An exposed helix poses an awkward chemical problem: its leucines and valines offer a narrow greasy strip, bordered by charged arginines and glutamates. A binder must cover that strip while accommodating the charges. Here the helix belongs to a DUF4189 domain-containing protein from Endozoicomonas, and the binder is a 77-residue, three-helix minibinder. Every structure and every effect on binding below is computed, not measured.

Target: MKYLIVLSMLLLGPGIQAFDTPEVQELRKEVQQLRKEVRRLEKRVMALEPDTPKGHSMQWGCYLNDIRAGGLFAHAATEAEARGKVLNQCSNKNGACFEQQITCSKSD

Starting binder: SNAELAAAIEEIFQRLKSLFERLERLAPIVPLNIEKLEQLKQTIQDYERRSAAGELSDAEKLAYNAEMVTLIEQTLQ

The binder's first and third helices lie along the target helix, from about its Leu27 to its Pro50. Each round mutates the parent sequence, the best design so far, and is compared with it.

## Round 1

Do A8T and E48D make predicted binding tighter, looser or the same? Looser. In the binder's first helix, Ala8 only grazes target Val31 and Arg35, whereas Thr8 rests against Val31. Position 48, in the second helix, stays off the interface. Binder Leu5, Ile9 and Val69 gain contacts, but Leu62 loses target Leu27. Threonine and aspartate both suit helices less well than the residues they replace, which may outweigh the added packing.

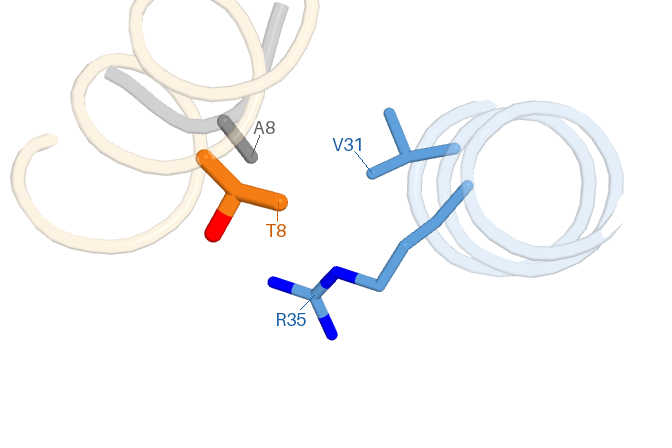
A8T beside target Val31 and Arg35, with the old side chain gray, the new one orange and target residues blue. Here and below, any dashes link polar atoms that lie close in one sampled model; the text follows the consensus of the predictions, so the two can differ.

## Round 2

Is the binder predicted to be worse after I12W and D58F? Yes, much worse. Binder Ile12 sits among target Val31, Leu34 and Arg35, while Asp58, in the third helix, brushes Leu27. With both aromatics present, the binder cannot be placed reliably. Added bulk is a plausible cause, though either mutation could be responsible.

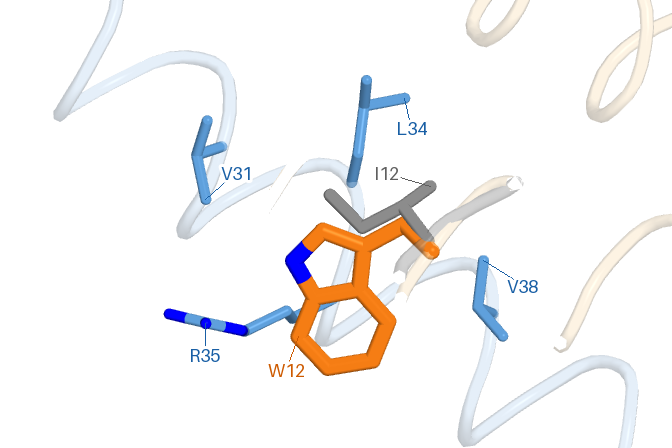
I12W overlaid on the parent pose, with target Val31, Leu34, Arg35 and Val38.

## Round 3

Do L19Y and L76R impair predicted binding? Yes, severely. Binder Leu19 nestles against target Leu41, Glu42 and Val45, and Leu76, near the binder's end, against Arg44 and Val45. The variant's binding mode is uncertain. Tyrosine may fit poorly, and Arg76 would bring positive charge toward target Arg44.

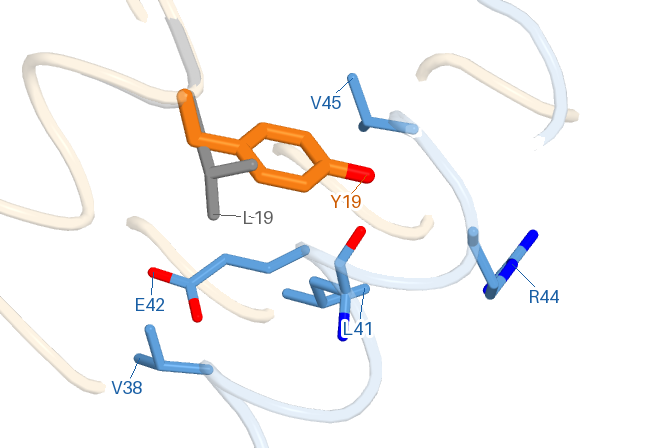
L19Y overlaid on the parent pose, near target Leu41, Glu42 and Val45.

## Round 4

With L5M and L23F, is the modelled binder stronger or weaker? Far weaker. Binder Leu5 covers target Leu27 and Arg28, and Leu23, further along the same helix, meets Val45. No dependable complex emerges. Both replacements are hydrophobic, which suggests that shape matters in at least one of these places.

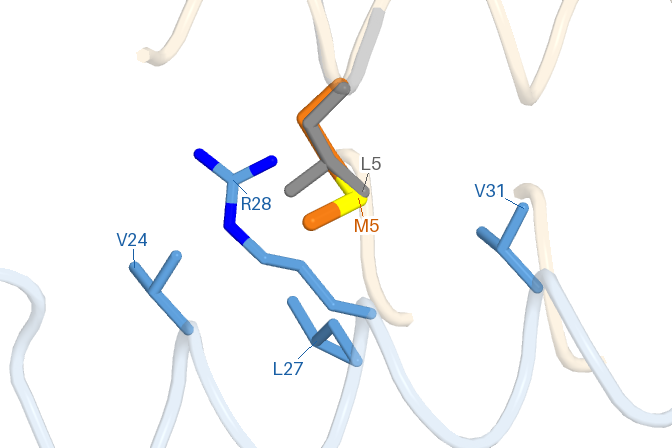
L5M overlaid on the parent pose, near target Val24, Leu27, Arg28 and Val31.

## Round 5

Are I29K and E48K expected to strengthen binding? No, they probably weaken it. Binder Ile29, at the end of the first helix, lies against target Pro50, which Lys29 hardly reaches. Neighbouring binder Val30 also loses target Leu48, while Lys48 has no lasting partner. The loss of nonpolar cover may account for the decline.

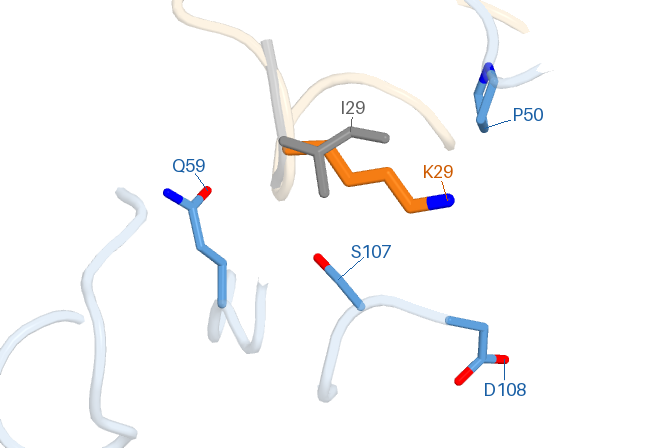
I29K near target Pro50, with the parent overlaid on the new pose.

## Round 6

What is the predicted verdict on L26K and I72M? Much looser binding. Binder Leu26 leans on target Leu48 and Glu49, and Ile72, in the third helix, on Leu41. The variant finds no convincing position. Lysine could in principle pair with Glu49, but would cover Leu48 poorly; the flexible methionine may also contribute.

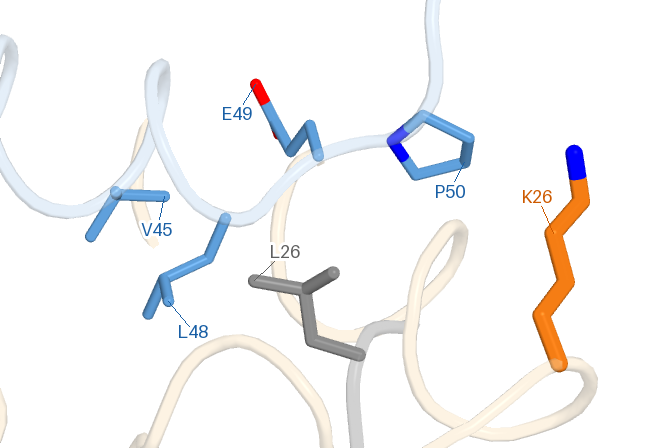
L26K overlaid on the parent pose, with target Val45, Leu48, Glu49 and Pro50.

## Round 7

Do L23F and L26R leave a worse binder in the prediction? Yes, it binds worse. The binder gives up the leucines that meet target Val45, Leu48 and Glu49, and its placement becomes doubtful. A ring and a long charged chain, one helical turn apart, may be poor substitutes on this surface.

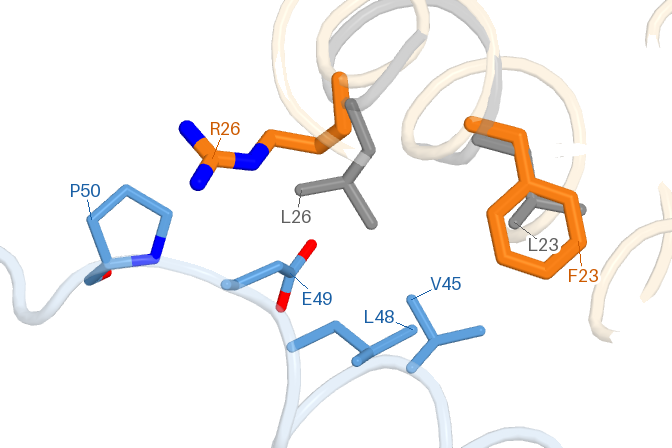
L26R and L23F overlaid on the parent pose, with target Val45, Leu48, Glu49 and Pro50.

## Round 8

Is modelled binding impaired by S1E and K17I? Yes, it is. The backbone of binder Ser1 hydrogen-bonds to target Arg28, but Glu1 holds no contact, despite its complementary charge. Position 17, in the first helix, engages the target as neither lysine nor isoleucine. The binder shifts and its Val69 leaves target Leu41, losses that may explain the result.

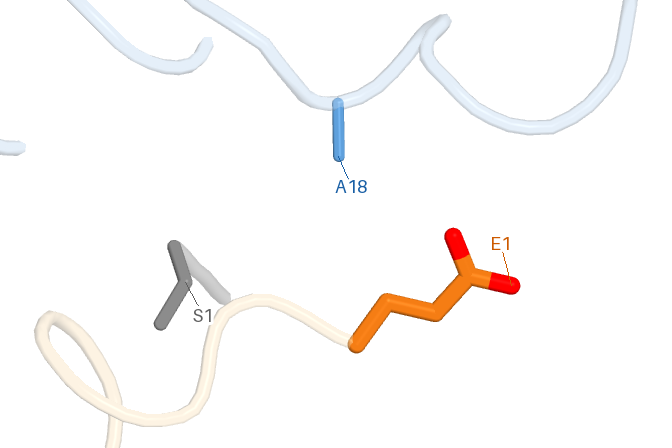
S1E and target Ala18, with the parent overlaid on the new pose.

## Round 9

Which describes the predicted E10Q and L26E variant, stronger or weaker? Much weaker. Binder Glu10 rests on Tyr63, in a target strand, and glutamine keeps its size while removing its charge. Glu26 would put an acid beside target Leu48 and Glu49. The complex is unresolved, as with lysine and arginine at 26, hinting that this position dislikes either charge.

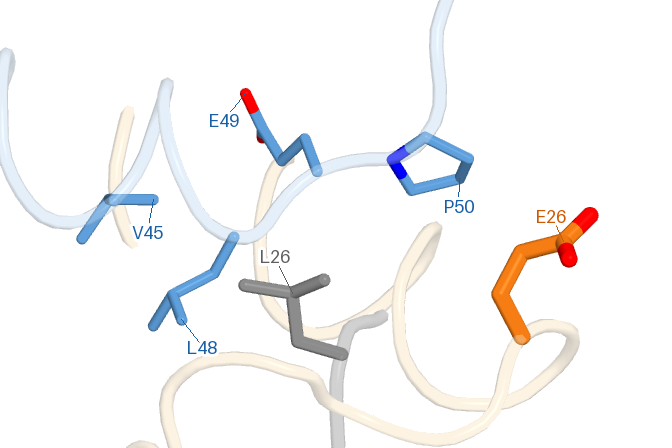
L26E overlaid on the parent pose, with target Val45, Leu48, Glu49 and Pro50.

## Round 10

Should V30S and A59R strengthen predicted binding? No, it weakens. Val30, in a binder loop, covers target Leu48, and the small, polar serine lets go. In the third helix, Arg59 lies along target Leu27, which alanine only skimmed. The binder shifts, bringing its Glu73 against target Leu41, but these gains apparently fail to compensate.

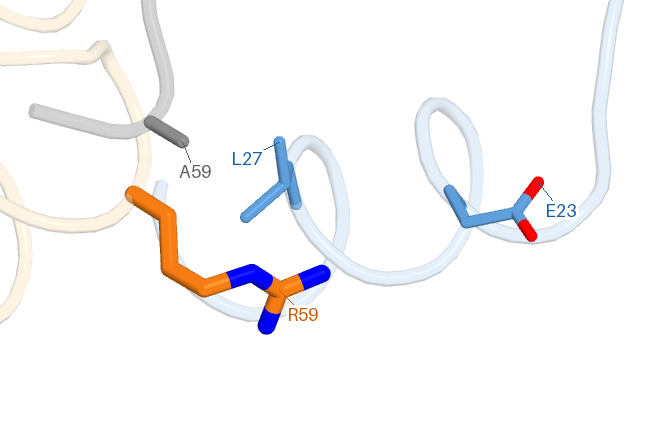
A59R beside target Glu23 and Leu27.

## Round 11

Tighter, looser or unchanged: what is predicted for E48K and L76I? Tighter. Binder Ile76 keeps target Arg44 but drops the Val45 contact that leucine made. The pose adjusts, and binder Glu73 settles against target Leu41. Lys48 remains off the interface. Isoleucine's branching near the backbone may help reseat the third helix, although neither mutation is tested alone. Both enter the parent sequence.

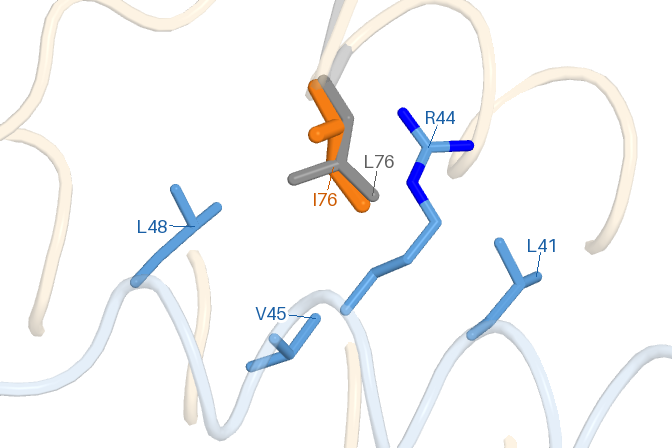
L76I near target Leu41, Arg44, Val45 and Leu48, with the former parent overlaid on the new pose.

## Round 12

Is the binder expected to fare worse with R22L and P28R? Yes, far worse. Binder Arg22 does double duty, laying its chain on target Val45 and forming a salt bridge with Glu49. Leucine cannot make that bridge, and in a different pose it meets distant target Leu27. Position 28 has no persistent contact before or after. The charge pair may help set the binder's alignment.

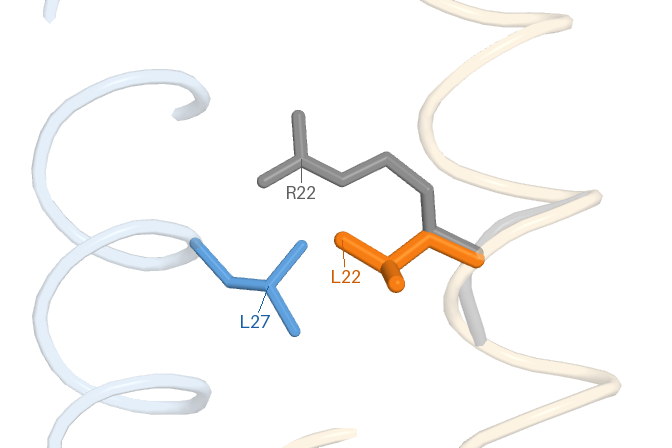
R22L beside target Leu27, with the parent overlaid on the new pose.

## Round 13

Do L23M and D58H harm computed binding? Yes, greatly. Binder Leu23 touches target Val45, Asp58 lies at the fringe by Leu27, and the variant has no trustworthy placement. Methionine, like phenylalanine, may miss leucine's fit, though losing the acid at 58 could also matter.

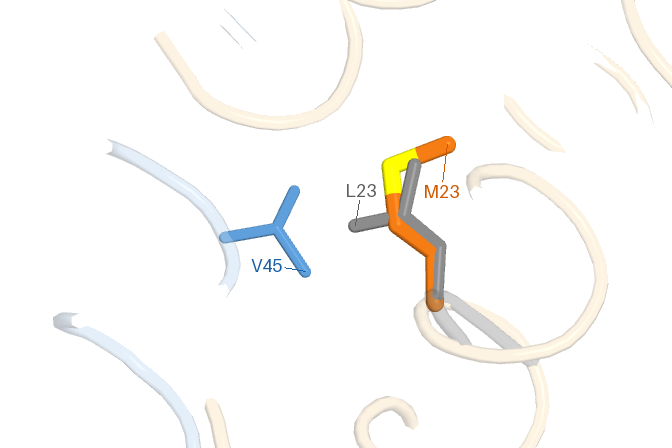
L23M overlaid on the parent pose, beside target Val45.

## Round 14

Do R15K and L19K give a stronger or weaker predicted binder? Neither; it is about equivalent. Binder Arg15 lies on target Val38 and pairs with Glu42, close to the like-charged Arg39. The variant docks differently: Lys15 meets target Leu34 and pairs with Glu37, while Lys19 leaves the Leu41 patch for Leu27, Glu30 and Leu34, pairing with Glu30. This says little about lysine's fit in the original pose, and the parent stays.

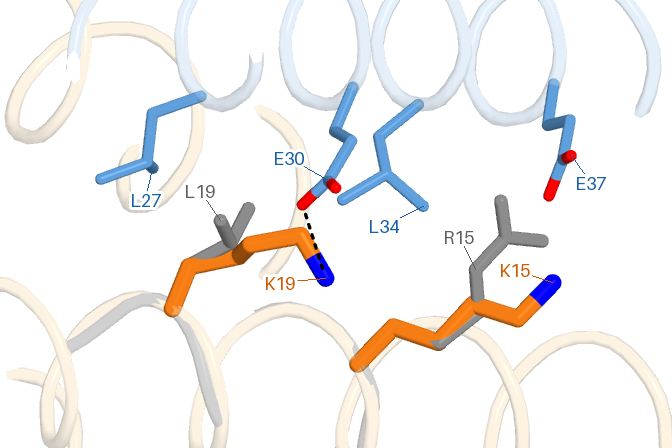
L19K and R15K with target Leu27, Glu30, Leu34 and Glu37, the parent overlaid on the new pose.

## Round 15

Are E10D and I29K likely to improve modelled binding? No, they weaken it sharply. In this parent, binder Glu10 has no regular target partner, and neither does Asp10. Lys29 again gives up most of isoleucine's contact with target Pro50. That alone hardly explains so large a drop; aspartate may also unsettle the first helix.

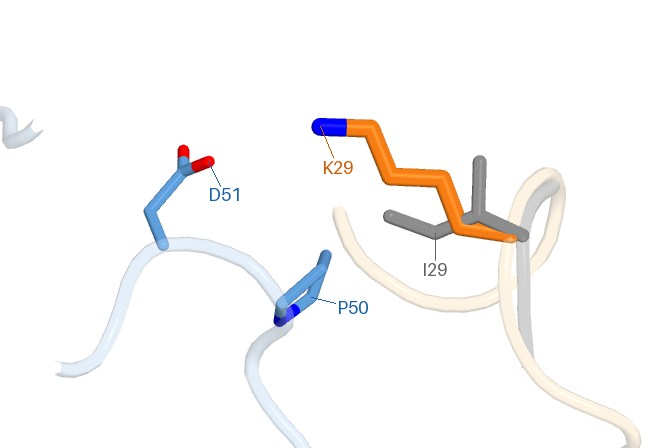
I29K near target Pro50 and Asp51, with the parent overlaid on the new pose.

## Round 16

How does predicted binding respond to L19M and I72V? It stays about the same. Both binder positions leave target Leu41 as the binder adopts another pose: Met19 lies among Leu27, Glu30, Val31 and Leu34, and Val72 meets Val31. The target helix's repeating hydrophobic pattern may allow alternative alignments. Neither mutation is kept.

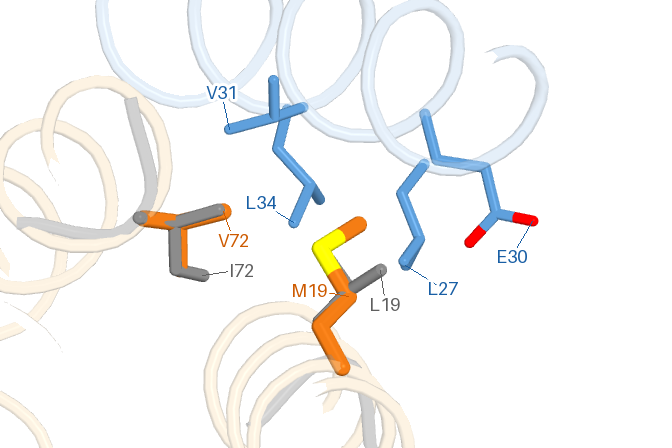
L19M and I72V with target Leu27, Glu30, Val31 and Leu34, the parent overlaid on the new pose.

## Round 17

Does the prediction worsen with L19F and P28A? Yes, drastically. Phenylalanine replaces the binder leucine that fits against target Leu41, Glu42 and Val45, while alanine replaces a proline outside the interface. No arrangement is well supported. Together with the tyrosine variant, this suggests that rings suit position 19 poorly, though losing proline could alter the helix's end.

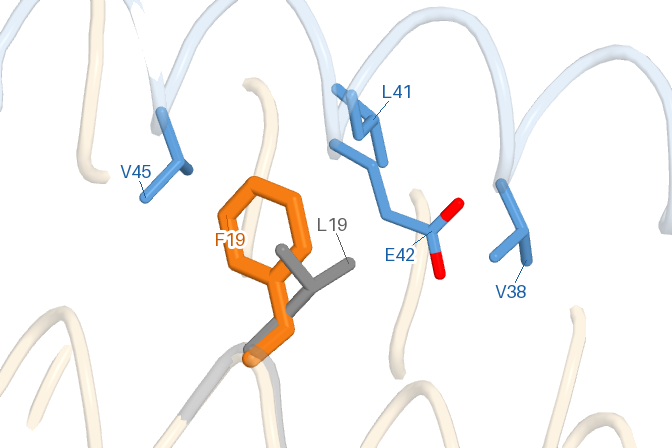
L19F overlaid on the parent pose, with target Val38, Leu41, Glu42 and Val45.

## Round 18

Is the I12W and P28F variant computed to be stronger or weaker? Far weaker. Binder Trp12 keeps target Leu34 and Arg35 but trades Val31 for Val38. Phe28, unlike proline, reaches the target's strands at Gly61, His75 and Ser105, with a backbone hydrogen bond to His75. Binder Asn65 gains target Leu34, but Glu11 loses its salt bridge to target Arg35, and Glu73 leaves Leu41. The new contacts seem to cost more valuable ones.

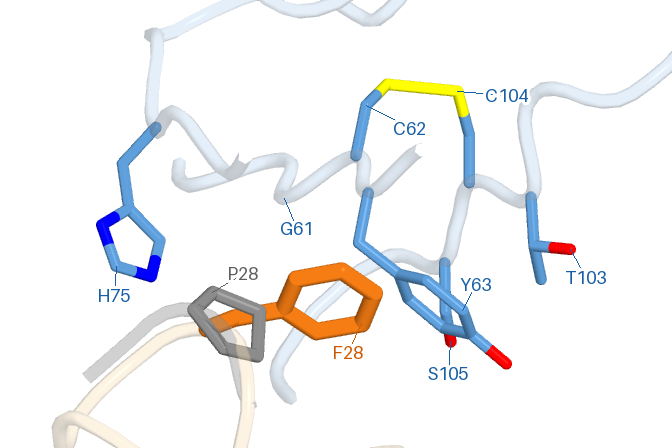
P28F near target Gly61, Tyr63, His75 and Ser105, with the parent overlaid on the new pose.

## Round 19

Can E4D and E38K be expected to strengthen binding? Yes, they likely do. Neither original binder glutamate holds a target contact. Asp4, in the first helix, just reaches target Arg28, and Lys38, in the second, brushes target Asn65. A better electrostatic match at the rim is possible, but such faint contacts leave the gain largely unexplained. Both mutations are kept.

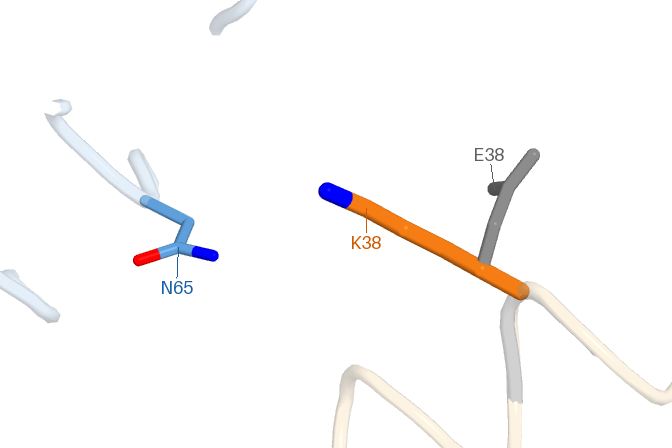
E38K near target Asn65, with the former parent overlaid on the new pose.

## What the target asks of a binder

The best design carries E4D, E38K, E48K and L76I. It has a well-defined modelled interface and is predicted to bind far better than the starting binder.

Final binder: SNADLAAAIEEIFQRLKSLFERLERLAPIVPLNIEKLKQLKQTIQDYKRRSAAGELSDAEKLAYNAEMVTLIEQTIQ

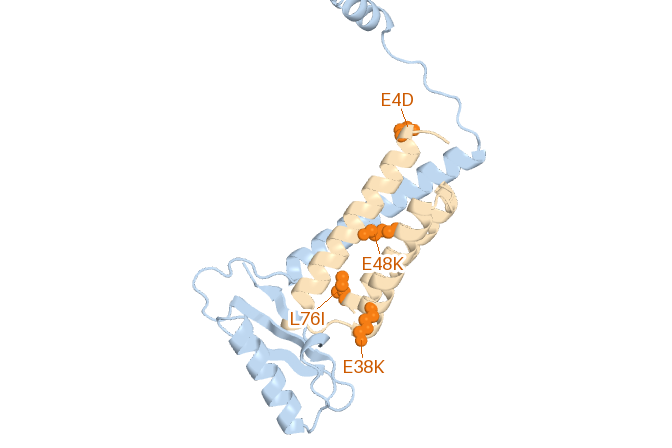
The final complex, with the target pale blue, the binder pale orange and the mutated side chains as orange spheres.

The predictions favor aliphatic side chains along the target's greasy strip. Binder Leu5 and Leu62 cover target Leu27; Ile12 covers Val31 and Leu34; Leu16 covers Val38; Leu19, Val69 and Ile72 cover Leu41; Leu19 and Leu23 cover Val45; and Leu26 and Val30 cover Leu48. Binder Ile76 rests on target Arg44, and Ile34 on Tyr63. Along the edges, the favored design pairs opposite charges: binder Glu11 with target Arg35, Arg15 with Glu42, Arg22 with Glu49, and Glu73 with Arg40.

The predictions disfavor variants with aromatic rings at binder positions 12, 19 or 23, charges at 26, 29 or 76, serine at 30, or leucine in place of Arg22. Because mutations come in pairs, each of these warnings is an inference. The modelled gains come from leaving the central packing largely intact while making modest changes around its rim.